Fitting a minibinder to a Polaromonas DUF3077 protein

The surface this binder covers is mostly helical, with nonpolar side chains set among glutamates and serines. It belongs to a DUF3077 domain-containing protein from Polaromonas, and the 63-residue minibinder lays two helices against it.

Target sequence: MKSTSIAPLRLDARNNTNWNIDAQPVAILNEASTLHERLAYCWGLARGIEDLSELLCGSKSEDVARTSGFFTNQIAPLVAMLERMAADTRLNEKRVS

Starting binder: SEKKEEYAEMIERIIRIIEKVKEKMDKALDDIEDEELRKAIKEQQGKNFDLLIKLLRKILESV

Co-folded model of the target and the binder:
Amino acid sequence: MKSTSIAPLRLDARNNTNWNIDAQPVAILNEASTLHERLAYCWGLARGIEDLSELLCGSKSEDVARTSGFFTNQIAPLVAMLERMAADTRLNEKRVS
Amino acid sequence: SEKKEEYAEMIERIIRIIEKVKEKMDKALDDIEDEELRKAIKEQQGKNFDLLIKLLRKILESV
Repeated sequence: MKSTSIAPLRLDARNNTNWNIDAQPVAILNEASTLHERLAYCWGLARGIEDLSELLCGSKSEDVARTSGFFTNQIAPLVAMLERMAADTRLNEKRVS
Repeated sequence: SEKKEEYAEMIERIIRIIEKVKEKMDKALDDIEDEELRKAIKEQQGKNFDLLIKLLRKILESV
């Protein structure tokens, strides 16, 4: 049974500045969004992660180590979205036509 | 369908980006002088990138 009580997908779960995790989320997936819109969101996150990686090229070792945690925080919403998409029955649907 | 082919292309482009980032990050992490810190960060980030690629490929198979 697909539960209607499934909690909204939080896109802010790994934000360390939001350590009051019992509070209402400040960013959630719009459940009405389309696959295209969700892929576009993932594309934007990936492009941002790529831009960050280019900034780290040539950075000092101390700065690289310190900013690695920032990568984790940027990856978290991407992981959350991809996990939802991988589990979404609409993506796994095989149409008989 | 053309829509499924478009979605597959979008996913493949995202995979290529993540693979490129993984390679660049590994090289940037080589500059960390502290050997134990370098290894720990490489392992953590490697797991993150490998997870992303695994999820993306799983989604690609379902498109």

Every structure and binding effect described here is computed, not measured. Each design adds mutations to the baseline, the best binder so far, and mutated residues always belong to the binder.

Q: In the first helix, Ile17 touches target Trp43, Ala46, Arg47 and Glu50, and Val21 touches Ile49, Glu50 and Ser53. Do Ile17Phe and Val21Tyr improve complementarity?

A: No, predicted binding worsens greatly. The binder docks differently, with Phe17 on target Gln74 and Leu78, and Tyr21 hydrogen-bonding to the Phe71 backbone. The rings may be too bulky for the original site.

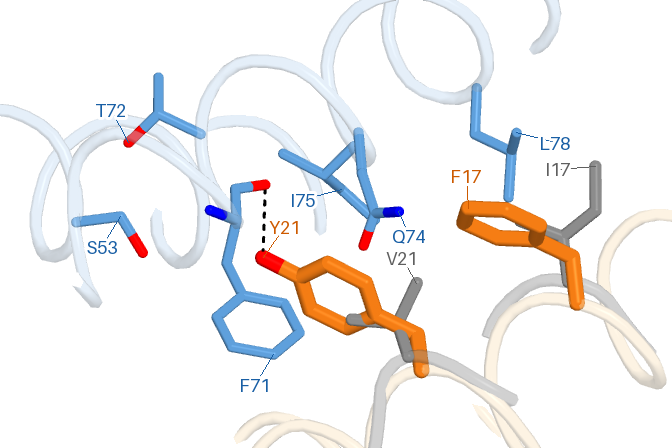
Ile17Phe and Val21Tyr near target Phe71, Gln74 and Leu78, with the old binder laid onto the new pose (old side chains gray, new ones orange, target residues blue). Each close-up shows one of several predicted models, with close polar atoms joined by dashes; the description keeps to bonds found in a majority of the models.

Q: Val21 sits on target Ile49, Glu50 and Ser53, while Leu52, in the second helix, meets Ile75, Leu78 and Val79. What do Val21Asn and Leu52Trp mean for binding?

A: Sharply reduced binding is predicted. No reliable placement emerges, so contacts cannot explain it, though a polar amide and a large indole could each disturb close nonpolar packing.

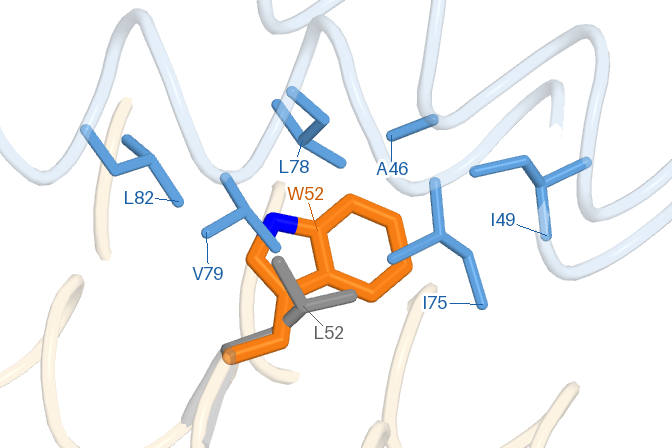
Leu52Trp laid onto the earlier pose, near target Ile75, Leu78 and Val79.

Q: In the second helix, Leu37 grazes target Ala65 and Leu55 rests on Leu82 and Glu83. Say we introduce Leu37Met and Leu55Phe: gain, loss or no real change?

A: A predicted loss. Met37 stays peripheral and Phe55 adds target Ala86, but binder Leu51 leaves target Val79. The ring may gain its reach at a neighbour's expense.

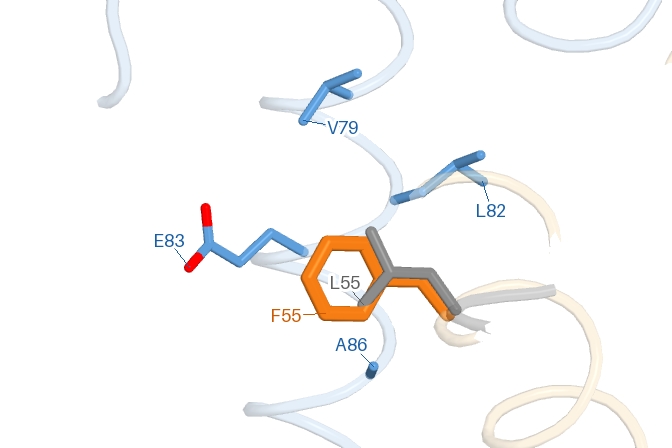
Leu55Phe beside target Val79, Leu82, Glu83 and Ala86.

Q: Ile14, in the first helix, lies against target Cys42 and Trp43, and Leu51, in the second, against Val79. Are Ile14Lys and Leu51Glu likely to harm binding?

A: Yes, severe harm is predicted. Neither new residue holds a contact, the binder shifts, and its Tyr7 and Met10 lose target His36. Charged groups probably pay too much to shed water at these nonpolar sites.

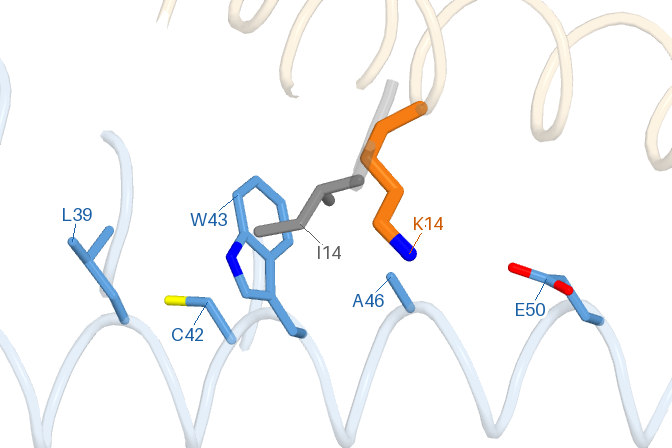
Ile14Lys with target Cys42, Trp43 and Ala46.

Q: Glu6, early in the first helix, brushes target His36. Gln45, in the second, hydrogen-bonds to target Thr72 and the Ser68 backbone. Do Glu6Gly and Gln45Arg improve the fit?

A: No, computed binding is much worse. Gly6 has no lasting contact, and Arg45 engages target Ser68 but drops the Thr72 bond. That loss could matter, as could glycine's tendency to loosen a helix.

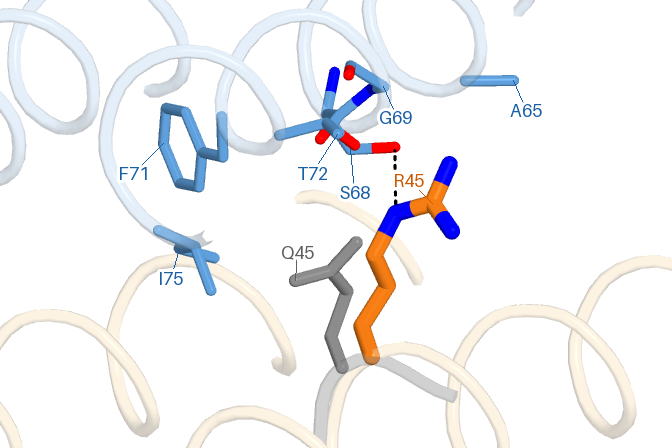
Gln45Arg beside target Ser68 and Thr72.

Q: Late in the first helix, Lys24 forms a salt bridge with target Glu54 and Ala28 touches Val64. What is the binding consequence of Lys24Gly and Ala28Ser?

A: Reduced predicted binding. Ser28 keeps target Val64, but Gly24 offers nothing in place of the bridge. Both new residues also favor helices less, which may contribute.

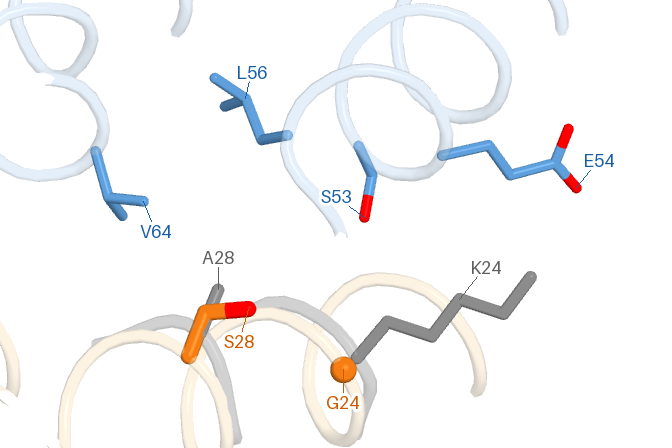
Lys24Gly and Ala28Ser near target Glu54 and Val64.

Q: Near the second helix's end, Leu56 and Ile59 share target Leu82, and Ile59 also reaches Met85 and Ala86. Say we make Leu56Glu and Ile59Val: gain, loss or no real change?

A: A large predicted loss. Both positions keep their partners, so the contacts alone do not explain it. A carboxylate against target Leu82 is a plausible cost, as is valine's shorter reach.

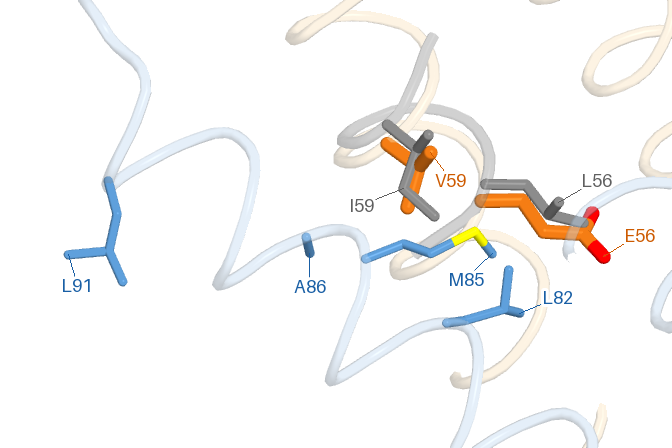
Leu56Glu and Ile59Val with target Leu82, Met85 and Ala86.

Q: Ile17 spans target Trp43, Ala46, Arg47 and Glu50, and one turn along, Lys20 pairs with the charge of Glu50. Are Ile17Val and Lys20Ala likely to be harmful?

A: No, they are predicted to be about neutral. Val17 gives up only target Arg47, and the salt bridge disappears. That bridge may be worth little because water competes for both charges.

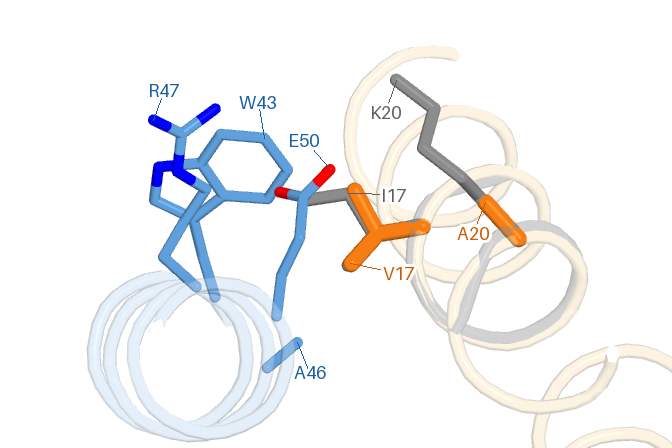
Ile17Val and Lys20Ala near target Trp43, Arg47 and Glu50.

Q: Tyr7, in the first helix, covers target Leu35, His36 and Leu39, while Lys24 bridges to Glu54. Do Tyr7Thr and Lys24Asp improve complementarity?

A: No, modelled binding is essentially unchanged. Thr7 only skims its partners, Asp24 meets target Cys57 instead, and binder Met25 gains target Ser53. Either the old contacts matter little or the new ones compensate.

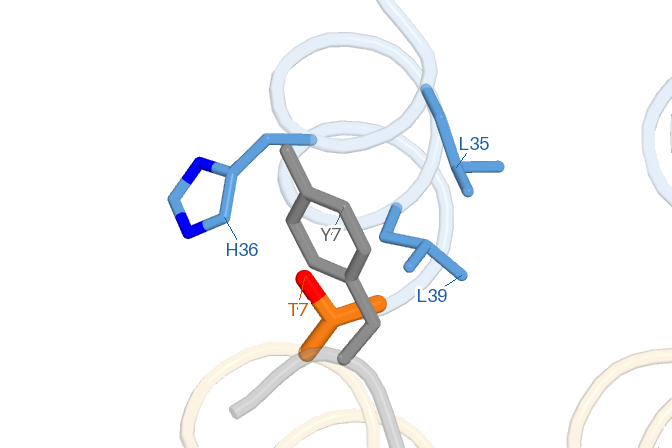
Tyr7Thr beside target Leu35, His36 and Leu39.

Q: At opposite ends of the binder, Glu6 grazes target His36 and Ser62 has no regular partner. How would you sum up the effect of Glu6Val and Ser62Gly?

A: Predicted binding is about unaltered. Val6 makes no persistent contact and Gly62 just brushes target Thr89, suggesting that both lie at the interface's margins.

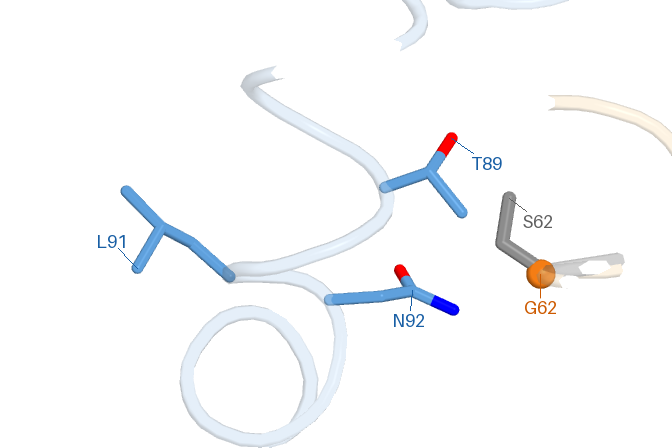
Ser62Gly near target Thr89, Leu91 and Asn92.

Q: Arg13, in the first helix, leans on target Trp43, and Leu56 on Leu82. Say we engineer in Arg13Phe and Leu56Val: gain, loss or no real change?

A: A large computed loss, which the unchanged partners do not explain. Valine may fill the space less well than leucine, or arginine's positive charge may suit the tryptophan ring better.

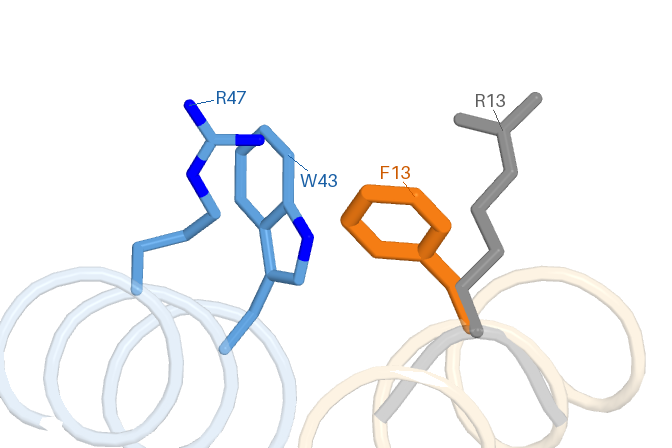
Arg13Phe beside target Trp43 and Arg47.

Q: Met25, in the first helix, contacts target Phe71, and Leu51 contacts Val79. Are Met25Tyr and Leu51Phe likely to hurt binding?

A: Yes, they are predicted to hurt badly. Tyr25 adds target Leu56 and Phe51 adds Glu83, but binder Ile11, Leu52 and Ile59 lose target Leu39, Ile75 and Met85, respectively. The added bulk may prop the helices away from the surface.

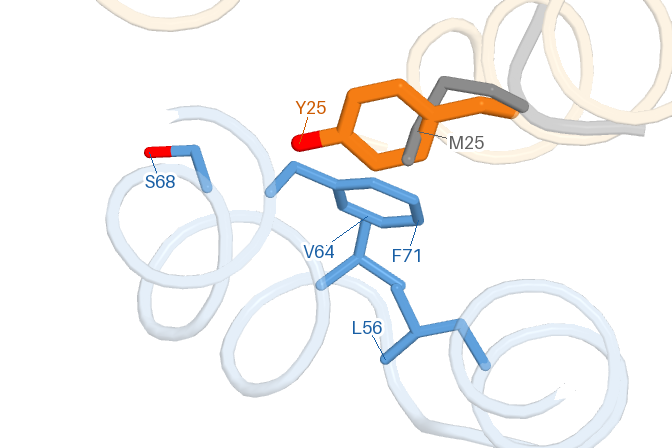
Met25Tyr with target Leu56, Val64 and Phe71.

Q: The baseline is still the starting binder, with Lys24 bridging to target Glu54 and Ala28 on Val64. Do Lys24Gln and Ala28Lys improve complementarity?

A: Yes, predicted binding improves, and both mutations enter the baseline. Gln24 hydrogen-bonds to target Ser53 and Glu54, Lys28 keeps Val64 and bonds to the backbone of loop residue Ser59, and both touch Cys57. This network probably outweighs binder Met10 losing target His36.

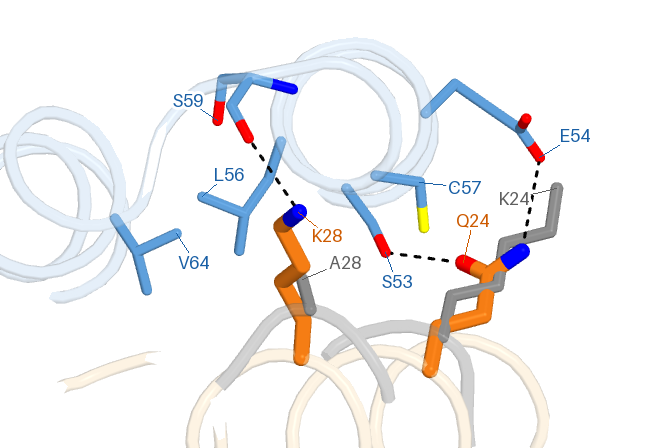
Lys24Gln and Ala28Lys with target Ser53, Glu54, Cys57, Ser59 and Val64.

Q: Ile14 meets target Cys42 and Trp43, and Leu55 meets Leu82 and Glu83. What do Ile14Val and Leu55Phe do to binding?

A: Predicted binding stays about level, and the baseline stands. The binder sits differently, however, with Val14 on target Leu82 and Phe55 on Leu29, Tyr41 and Leu45, so this says little about their fit at the original site.

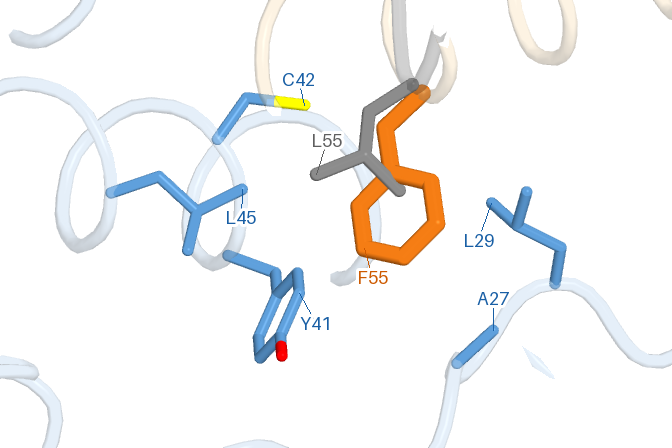
Leu55Phe near target Leu29, Tyr41 and Leu45, with the old binder laid onto the new pose.

Q: Val21 faces target Ile49, Glu50 and Ser53, and Leu52 nestles among Ile75, Leu78 and Val79. Say we make Val21Ile and Leu52Arg: gain, loss or no real change?

A: A large predicted loss, with no trustworthy pose to inspect. Arginine's charge in a nonpolar patch is a likely cause, though extra bulk at binder position 21 could contribute.

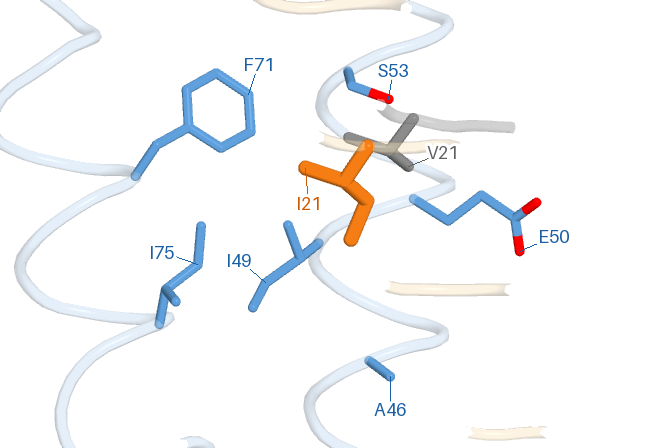
Val21Ile near target Ile49, Glu50 and Ser53.

Q: In this baseline, Ile17 touches target Trp43, Ala46 and Glu50, and Met25 touches target Leu56 and Phe71. Are Ile17Val and Met25Phe likely to be harmful?

A: No, the prediction is roughly neutral, and neither is kept. Both retain their partners, while gains and losses elsewhere may cancel. These sites seem to accept some nonpolar alternatives.

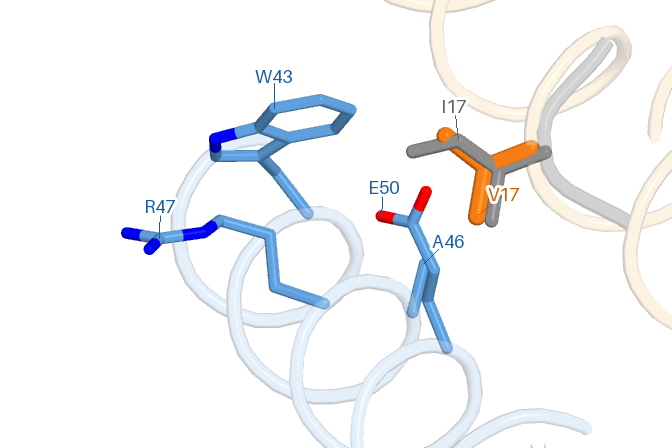
Ile17Val beside target Trp43, Ala46 and Glu50.

Q: In the second helix, Phe49 rests on target Ile75, and Leu52 on Ile75, Leu78 and Val79. Do Phe49Tyr and Leu52Gln improve the fit?

A: No, modelled binding is far worse. In a different pose, Tyr49 touches target Ile49 and Ile75, and Gln52 hydrogen-bonds to the Cys42 backbone. Leucine's old nonpolar site probably has little to offer an amide.

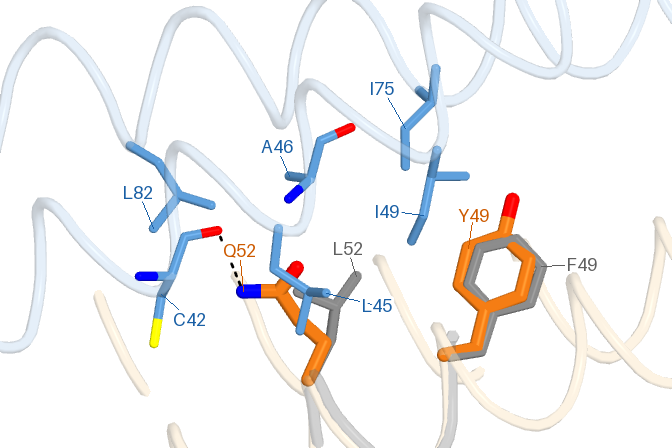
Phe49Tyr and Leu52Gln near target Cys42, Ile49 and Ile75, with the old binder laid onto the new pose.

Q: Ile14 contacts target Cys42 and Trp43, and two turns along, Val21 contacts Ile49, Glu50 and Ser53. What is the binding consequence of Ile14Met and Val21Ala?

A: Enhanced predicted binding, and both join the baseline. Met14 adds target Ala46, while Ala21 only grazes Ile49 and Ser53. Binder Ile18 now reaches target Ala46 and Ile49, although binder Ile17 leaves Ala46 and Lys20 loses its salt bridges. A flexible side chain paired with a smaller one may let the helix settle better.

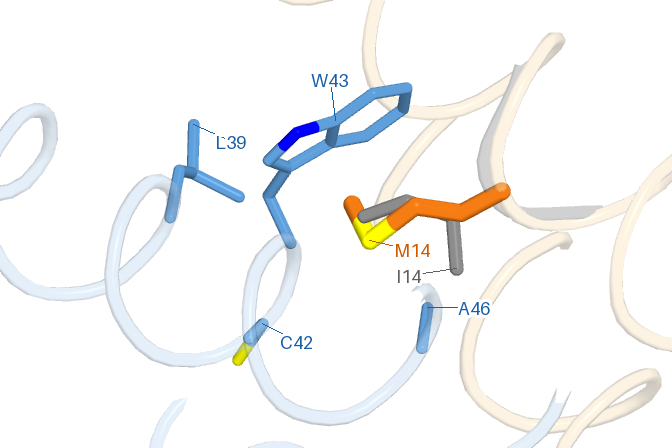
Ile14Met with target Cys42, Trp43 and Ala46.

Q: Leu29, in the first helix, skims target Val64 and Ser68, and Asn48, in the second, touches Ile75. Say we introduce Leu29Thr and Asn48Trp: gain, loss or no real change?

A: A predicted loss. Thr29 only brushes target Val64, and although Trp48 adds Ala76 and Val79, binder Asp31 loses its hydrogen bond to target Ser61. That disturbance may outweigh the ring's wider coverage.

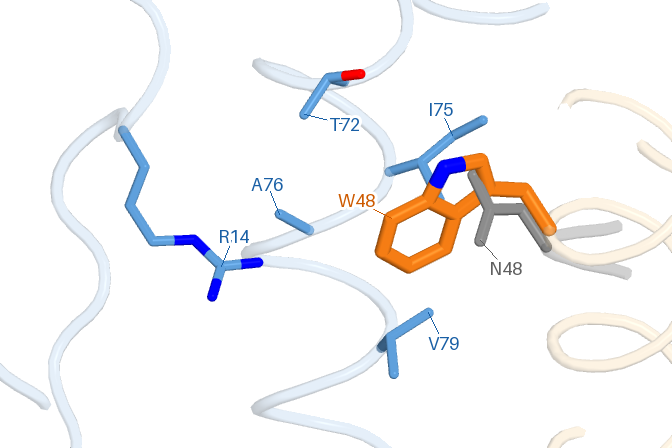
Asn48Trp beside target Ile75, Ala76 and Val79.

The best design carries Ile14Met, Val21Ala, Lys24Gln and Ala28Lys, and is predicted to bind far better than the start. The mutations arrive in pairs, so none earns the credit alone.

Final binder: SEKKEEYAEMIERMIRIIEKAKEQMDKKLDDIEDEELRKAIKEQQGKNFDLLIKLLRKILESV

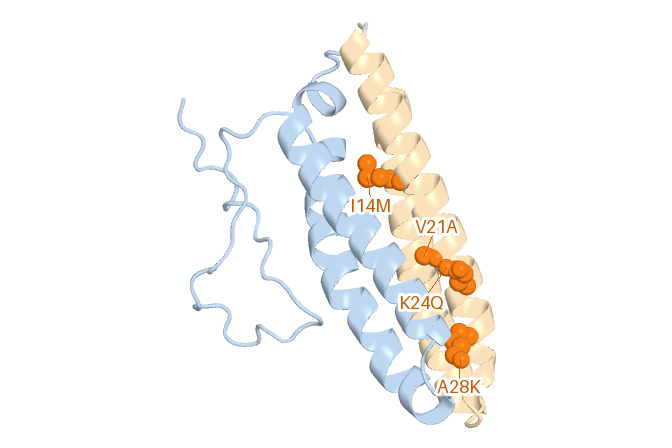
The final complex, with the target pale blue, the binder pale orange and side chains that differ from the start as orange spheres.

For this target, the predictions favor closely fitted nonpolar side chains on both binder helices. On the first, Met14, Ile17 and Ile18 cover the target around Trp43, Ala46 and Ile49, with a small alanine at 21 and Met25 on target Phe71. On the second, Phe49, Leu51, Leu52, Leu55, Leu56 and Ile59 follow the target's surface through Ile75, Val79, Leu82 and Ala86. Every design that replaces Leu52 fares far worse, though always with a second mutation present.

The favored polar residues have hydrogen-bond partners: binder Gln24 with target Ser53, Lys28 with the Cys57 and Ser59 backbone, Asp31 with Ser61, and Gln45 with Ser68 and Thr72. The starting salt bridges appear dispensable. The predictions argue against charges at binder positions 14, 51, 52 and 56, against glycine at 24, and against large rings that gain contacts locally while displacing others.